# Minibinder variants against a DUF7674 domain-containing protein

The target was the DUF7674 domain-containing protein from Candidatus Methanoperedens nitroreducens.

Target sequence: MIYCEIVNILLGRFPHYLASSEIEHCDFDLPHVVYANFGRYFNRIVSEANNPISNPEIVEICKFLDEMAVSEDKNVVDLLGAGFFEAVISDKKPTVEKSLKTLNALLHEDAKRVLKQVAE

Starting binder sequence: GNEEEEKMFLKILLAYQYMEKIIPKTSLEAAYNFLKALQMFAEELPSERDNILELIESFKKKIEEKKQ

Backbone model:
Amino acid sequence: MIYCEIVNILLGRFPHYLASSEIEHCDFDLPHVVYANFGRYFNRIVSEANNPISNPEIVEICKFLDEMAVSEDKNVVDLLGAGFFEAVISDKKPTVEKSLKTLNALLHEDAKRVLKQVAE
Amino acid sequence: GNEEEEKMFLKILLAYQYMEKIIPKTSLEAAYNFLKALQMFAEELPSERDNILELIESFKKKIEEKKQ
């Protein structure tokens, strides 16, 4: 997984994000904007889910975040933290608490380490 | 037409134009994943099915060109 592919990988893997209001008017040439909006999308679907840890799309998103965290491309790991996780924690407190609980339940160690750096 | 499906197709078209532009820099796996996403949208958006099928055929040609 490398930085120049990261937007096209996201759009192909999560087509319901492509259909979402969060990606509306998004410049696909700006990966940090695309991934910040993906963080906002994640917050919305978690807030709407009765049980986020059993929601198939939320589980697949967390698997994708784990893949980003172990990338040899430092820019991908930076995007995970400064793009996606920053957006996740920049929401209303109850939403952030639910999303962090979900991420802590589903993420592996490398992605959790990135999340901890951003959340602190 | 369905107005919601038409708006969805416009988003798909913008994503398609981006994907077509970056296809020389993308892996075949990433290109095939986007093709699968287009196939899913053809099923979910029946009023736009024919338009999406055209994008699928055009994208398949781009993948074949990339292989050469």

All structures and binding outcomes described here were computed, and none was measured.

(1) The first change was K11R, in the binder's first helix, where the lysine had hydrogen-bonded to the backbone of target A19 and S20. The prediction was greatly enhanced binding. The arginine kept the bond to A19, lay along target A19, S20, S21, I23 and E24, and formed a salt bridge with E24. This broad contact probably outweighed the packing lost nearby on target F28 and D29. The variant became the parent sequence.

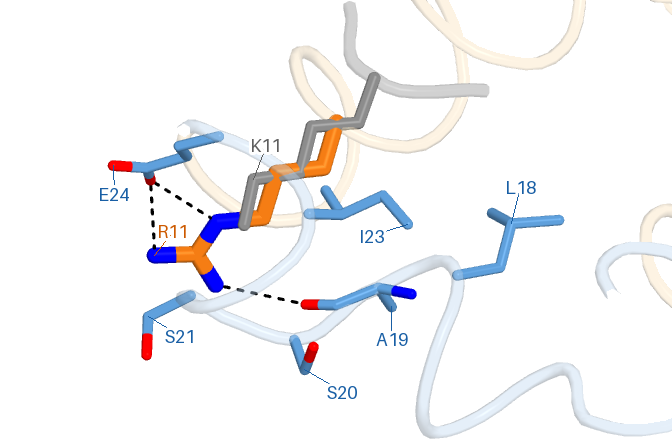
K11R beside target L18, A19, S20, S21, I23 and E24, with the old side chain gray, the new one orange and target residues blue. Only one of the repeated predictions is pictured each time, with dashes for its possible hydrogen bonds; the description keeps to bonds found in a majority of the models.

(2) A30V + E44D altered the second helix, where binder A30 had grazed target N8 and I9, and binder E44 had just reached target H16. The predicted grip on the target loosened. V30 packed against N8 and I9, while the shorter D44 made no lasting contact. Either a branched residue in the helix or the lost reach could have been responsible. Neither change was kept.

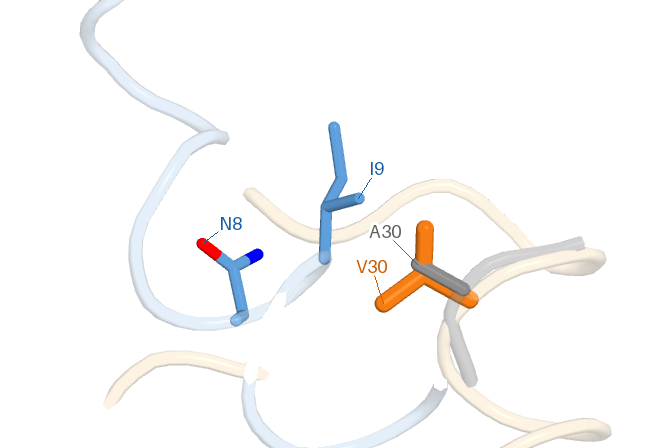
A30V with target N8 and I9.

(3) Y18L replaced a first-helix tyrosine that had rested on target V7 and F28. The modelled effect was a much looser hold. The binder could not be placed on the target with confidence, so no new contacts could be read. Leucine is hydrophobic but probably lacked the reach and flat face of the ring. Y18 stayed.

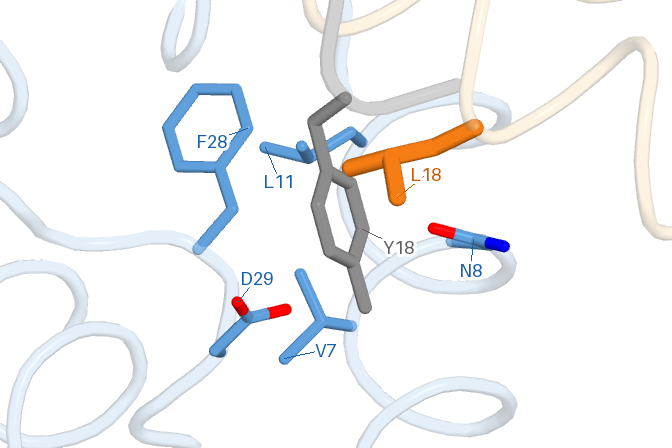
Y18L with target V7, N8, L11, F28 and D29.

(4) Y18Q put an amide in place of the same ring over target V7 and F28. Predicted association was strongly disfavored relative to the parent sequence. No reliable complex emerged, which suggested that a flexible hydrogen-bonding group could not stand in for aromatic packing. The change was dropped.

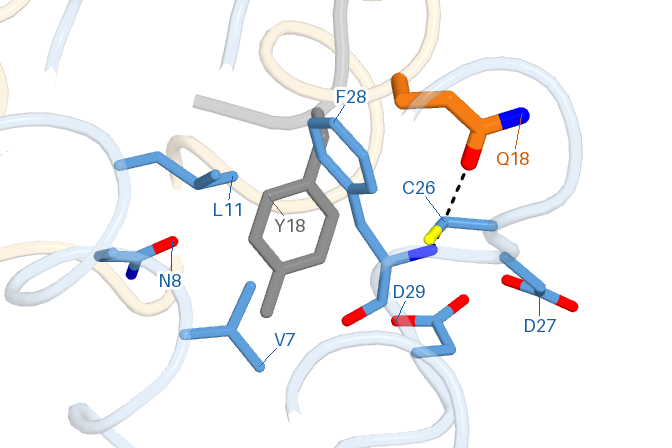
Y18Q with target V7, N8, L11 and C26 through D29.

(5) Y18E exchanged that tyrosine, with its contacts to target V7 and F28, for an acid. The prediction was sharply reduced binding, and the binder's placement was again uncertain. Besides removing the ring, the change would plausibly have put a negative charge against a hydrophobic patch and near target D29. The parent sequence stood.

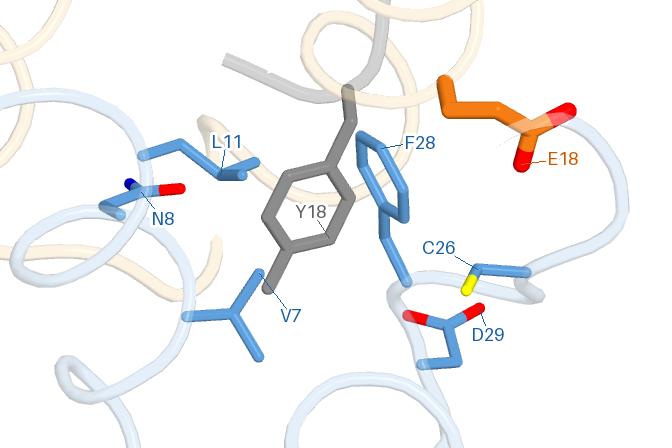
Y18E with target V7, N8, L11, C26, F28 and D29.

(6) Y18F + E44R removed the hydroxyl from the ring on target V7 and F28 and reversed the charge of a residue that had brushed target H16. The modelled grip loosened. F18 packed on target V7, L11, F28 and D29, and R44 hydrogen-bonded to H16, but binder A37 and M40 lost their packing on target P15 and H16, respectively. Keeping a ring seemed to preserve the binding mode, although the cost could not be assigned to either change. The pair was set aside.

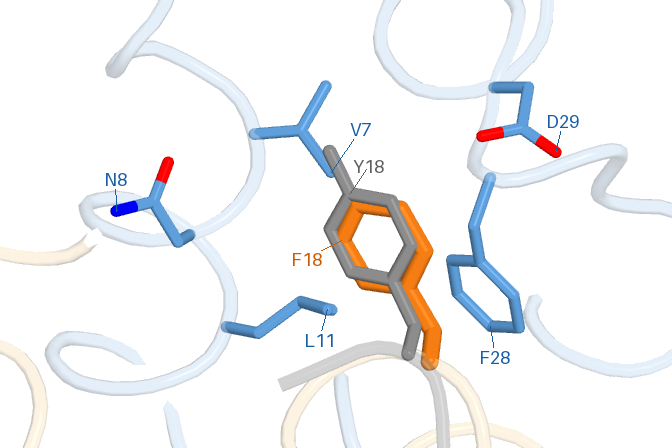
Y18F with target V7, N8, L11, F28 and D29.

(7) R11T shortened the binder side chain that had stretched from target A19 to E24. The computed hold was far looser. Threonine only skimmed target L18, I23 and F28. Binder A15 and Y18 regained packing on target F28 and D29, but this apparently could not make up for the lost reach. R11 was retained.

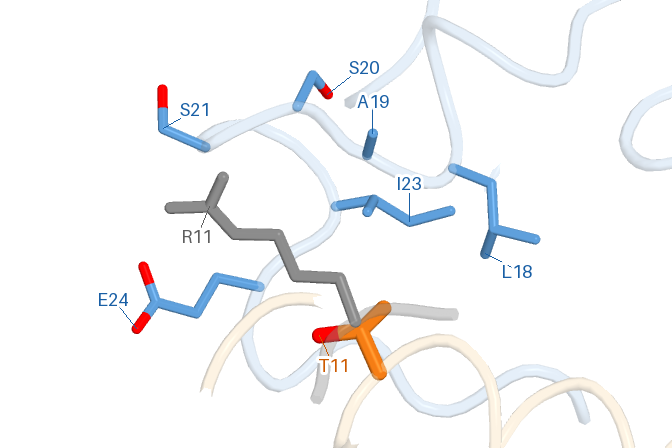
R11T with target L18 through S21, I23 and E24.

(8) M8W enlarged a first-helix residue that had leaned on target A19. Association was predicted to be strongly disfavored relative to the parent sequence. The tryptophan touched target H16 as well as A19, and some contacts formed elsewhere, but binder R11 lost its packing on target A19, S20 and S21. The bulky ring may have disturbed a more valuable neighbor. M8 stayed.

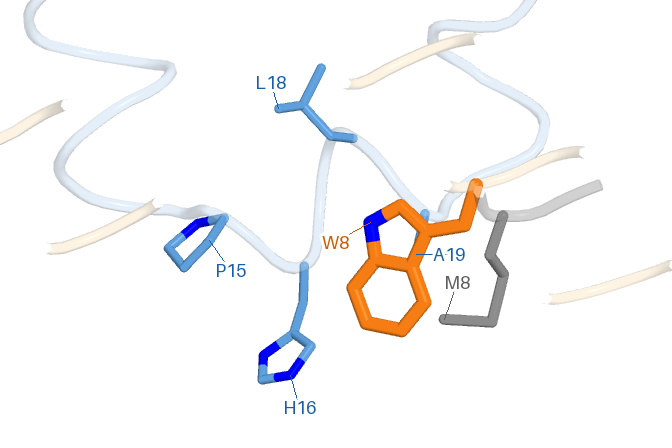
M8W with target P15, H16, L18 and A19.

(9) I22E placed an acid late in the first helix, where isoleucine had packed against target N8. The prediction was enhanced binding. E22 sat near target D29, a pairing of like charges that did not explain the gain. The benefit may have been indirect: binder Y18 gained a hydrogen bond to target N8 and packing on target L11, and the backbone of binder S27 bonded to target E5. I22E joined K11R in the parent sequence.

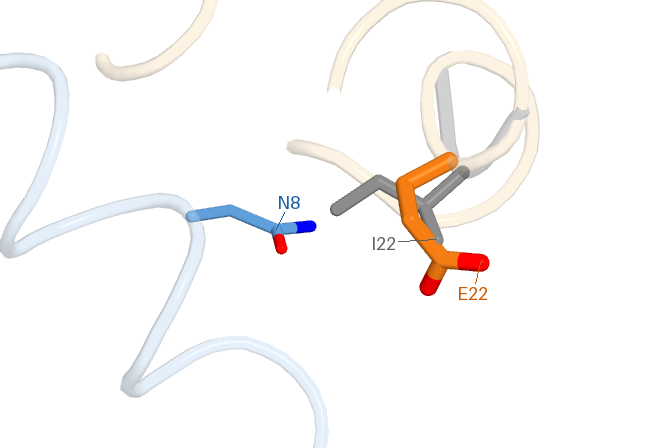
I22E with target N8.

(10) R11H substituted a small ring for the arginine that had covered target A19 through S21, I23 and E24. The predicted grip loosened greatly. Histidine hydrogen-bonded to the backbone of A19 and S20 but packed only on I23, and binder S27 lost its bonding to target E5. Backbone hydrogen bonds appeared insufficient at position 11 without broad packing. The change was not kept.

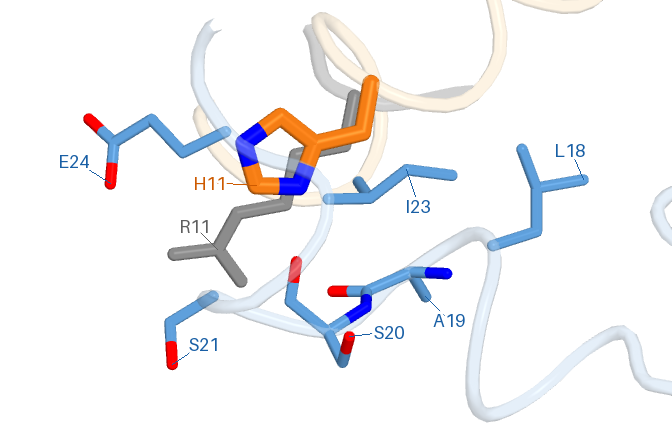
R11H with target L18 through S21, I23 and E24.

(11) A37W put the largest side chain at a second-helix position that had lightly touched target P15. The expected effect was a much looser hold. No dependable bound arrangement was found. The helix probably passed too close to the target here to leave room for an indole ring, and A37 remained.

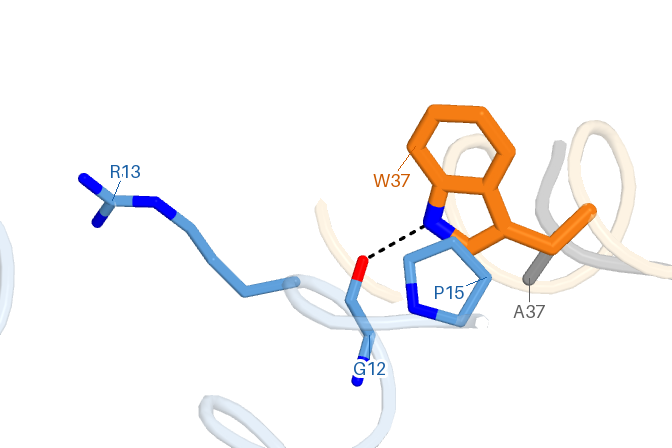
A37W with target G12, R13 and P15.

(12) T26S removed a methyl group from the binder loop residue that had hydrogen-bonded to target N8. Predicted association was on par with the parent sequence. Serine made only marginal contact with N8, and binder Y18 came off target L11. Neither interaction seemed essential in this setting. The parent sequence kept T26.

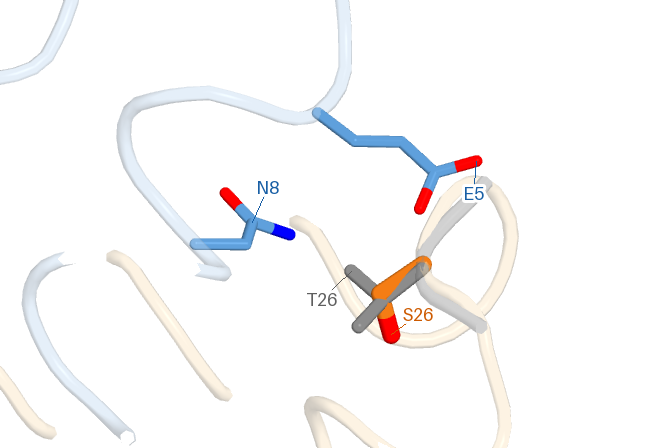
T26S with target E5 and N8.

(13) R11M + F34L changed both helices. Binder R11 had run along the target from A19 to E24, and binder F34 had rested on target L18. The prediction was greatly reduced binding, with no trustworthy placement of the binder. Methionine may have covered less surface than arginine, or leucine may have left a gap where the ring had been, but the two effects could not be separated. Both changes were dropped.

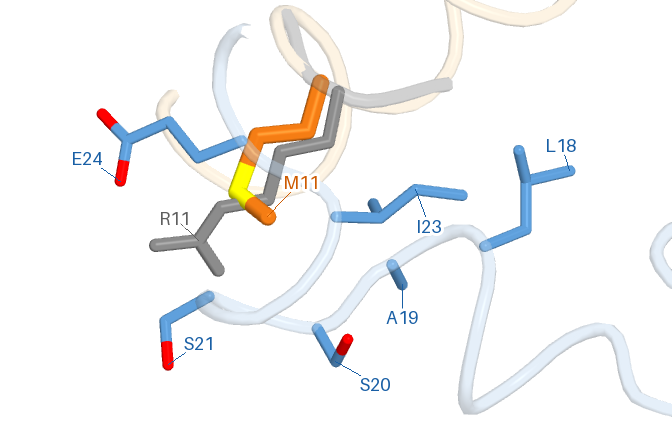
R11M with target L18 through S21, I23 and E24.

(14) L14I + A15E altered neighbors in the first helix, where L14 had grazed target F28 and A15 had sat against target L18. The computed grip loosened sharply, and the complex was too uncertain to give contacts. Pressing a charged glutamate against hydrophobic target residues was a plausible cause, though the branched isoleucine could also have contributed. Neither was carried forward.

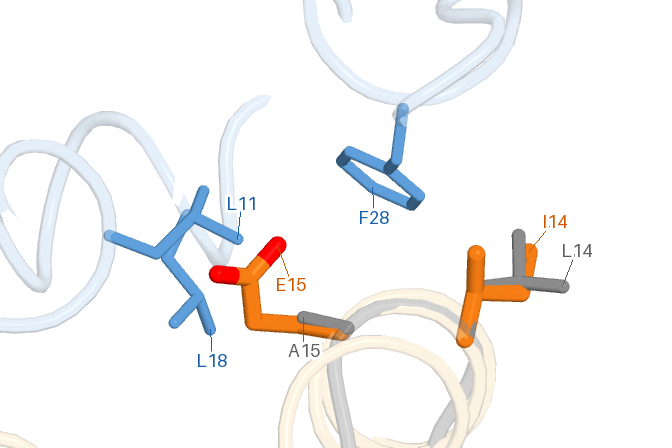
L14I + A15E laid onto the parent sequence's pose, with target L11, L18 and F28.

(15) A30N + F41L changed the second helix, where A30 had packed on target I9 and F41 on target P15 and A19. The predicted hold was much tighter. N30 stayed on I9, while L41 contacted target P15 and L18. In the first helix, binder I12 gained packing on target A19, and binder L14 and A15 on target F28, with A15 leaving L18. Binder E22 was no longer close to target D29, and binder S27 lost its backbone bond to target E5. The pair may have let the helices settle more comfortably on the target, but neither change was tested alone. Both entered the parent sequence.

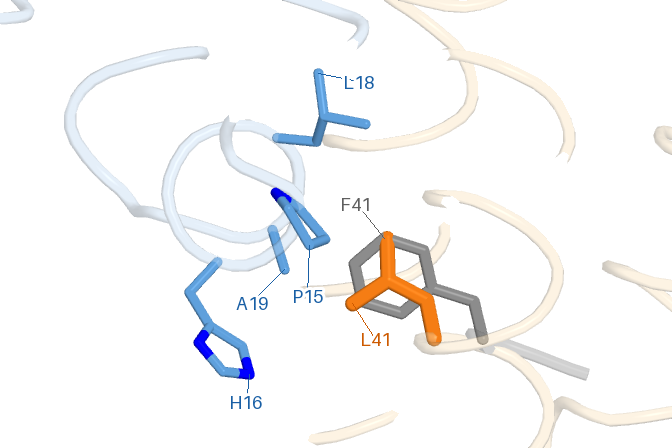
F41L with target P15, H16, L18 and A19.

(16) E44T shortened a binder residue that by then both packed on and hydrogen-bonded to target H16. Modelled association was about level with the parent sequence. Threonine had no persistent target contact, while a backbone hydrogen bond appeared between binder I12 and target L18. The H16 contact seemed either minor or readily offset. E44 was retained.

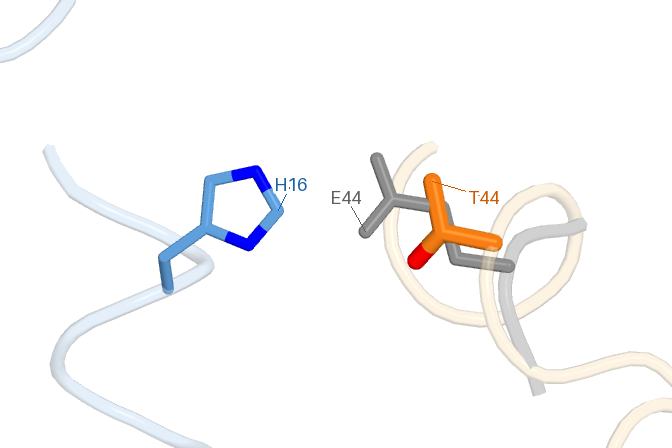
E44T with target H16.

(17) M19Y introduced a ring in the first helix, where methionine had lain against target N8 and L11. The prediction was essentially unchanged binding. Tyrosine kept that packing and hydrogen-bonded to the N8 backbone, and binder A15 and A37 gained contact with target L18 and G12. However, binder L14 left target F28, binder Y18 lost its bond to N8, and binder K21 lost its salt bridge to target D29. Gains and losses probably cancelled, and M19 stayed.

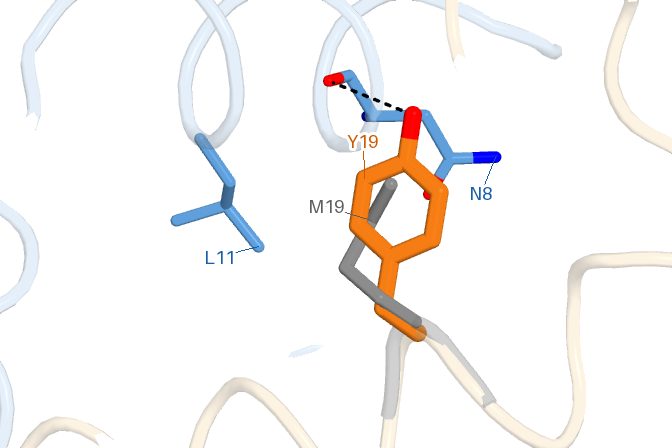
M19Y with target N8 and L11.

(18) R11Y replaced the arginine that had bonded to the target A19 backbone, paired with target E24 and packed along the stretch between them. The predicted grip neither tightened nor loosened appreciably. Tyrosine covered target A19, S20, S21, I23 and E24 without either polar bond, while binder L14 and F34 lost contact with target F28 and G12. This suggested that coverage mattered more than charge at position 11, at least in this background. The parent sequence kept R11.

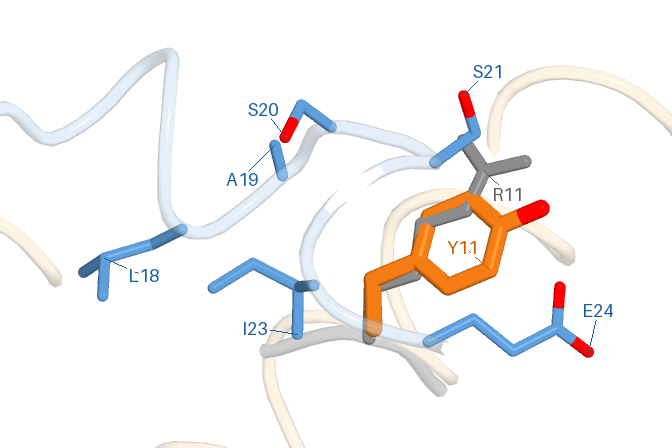
R11Y with target L18 through S21, I23 and E24.

The best design overall carried K11R + I22E + A30N + F41L and was predicted to bind far better than the starting binder, with a confidently modelled interface.

Final binder sequence: GNEEEEKMFLRILLAYQYMEKEIPKTSLENAYNFLKALQMLAEELPSERDNILELIESFKKKIEEKKQ

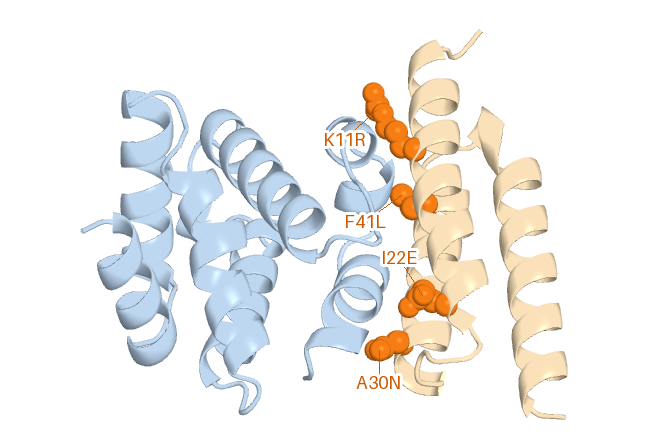
The whole final complex, with the target pale blue, the binder pale orange and the side chains that differ from the start as orange spheres.

Against this target, the predictions favored a binder anchored by positions 11 and 18 of its first helix. Position 11 needed a large side chain able to lie along target A19 through E24. Arginine served, as did tyrosine in the final background, whereas lysine, histidine and threonine fell well short. Position 18 favored tyrosine, with its ring on target V7, L11 and F28 and a hydrogen bond to target N8. Leucine, glutamine and glutamate were very costly there, and phenylalanine was seen only alongside another change.

Around these anchors, the predictions preferred glutamate to isoleucine at binder position 22, which hydrogen-bonded to target N8 in the final complex. They also favored binder N30 and L41 as a pair, the former on target I9 and the latter on target P15 and L18. Binder positions 19, 26 and 44 each tolerated a substitution without predicted gain. The changes to avoid were tryptophan at binder positions 8 and 37 and, less certainly, an acid at position 15, where alanine fitted against hydrophobic target surface.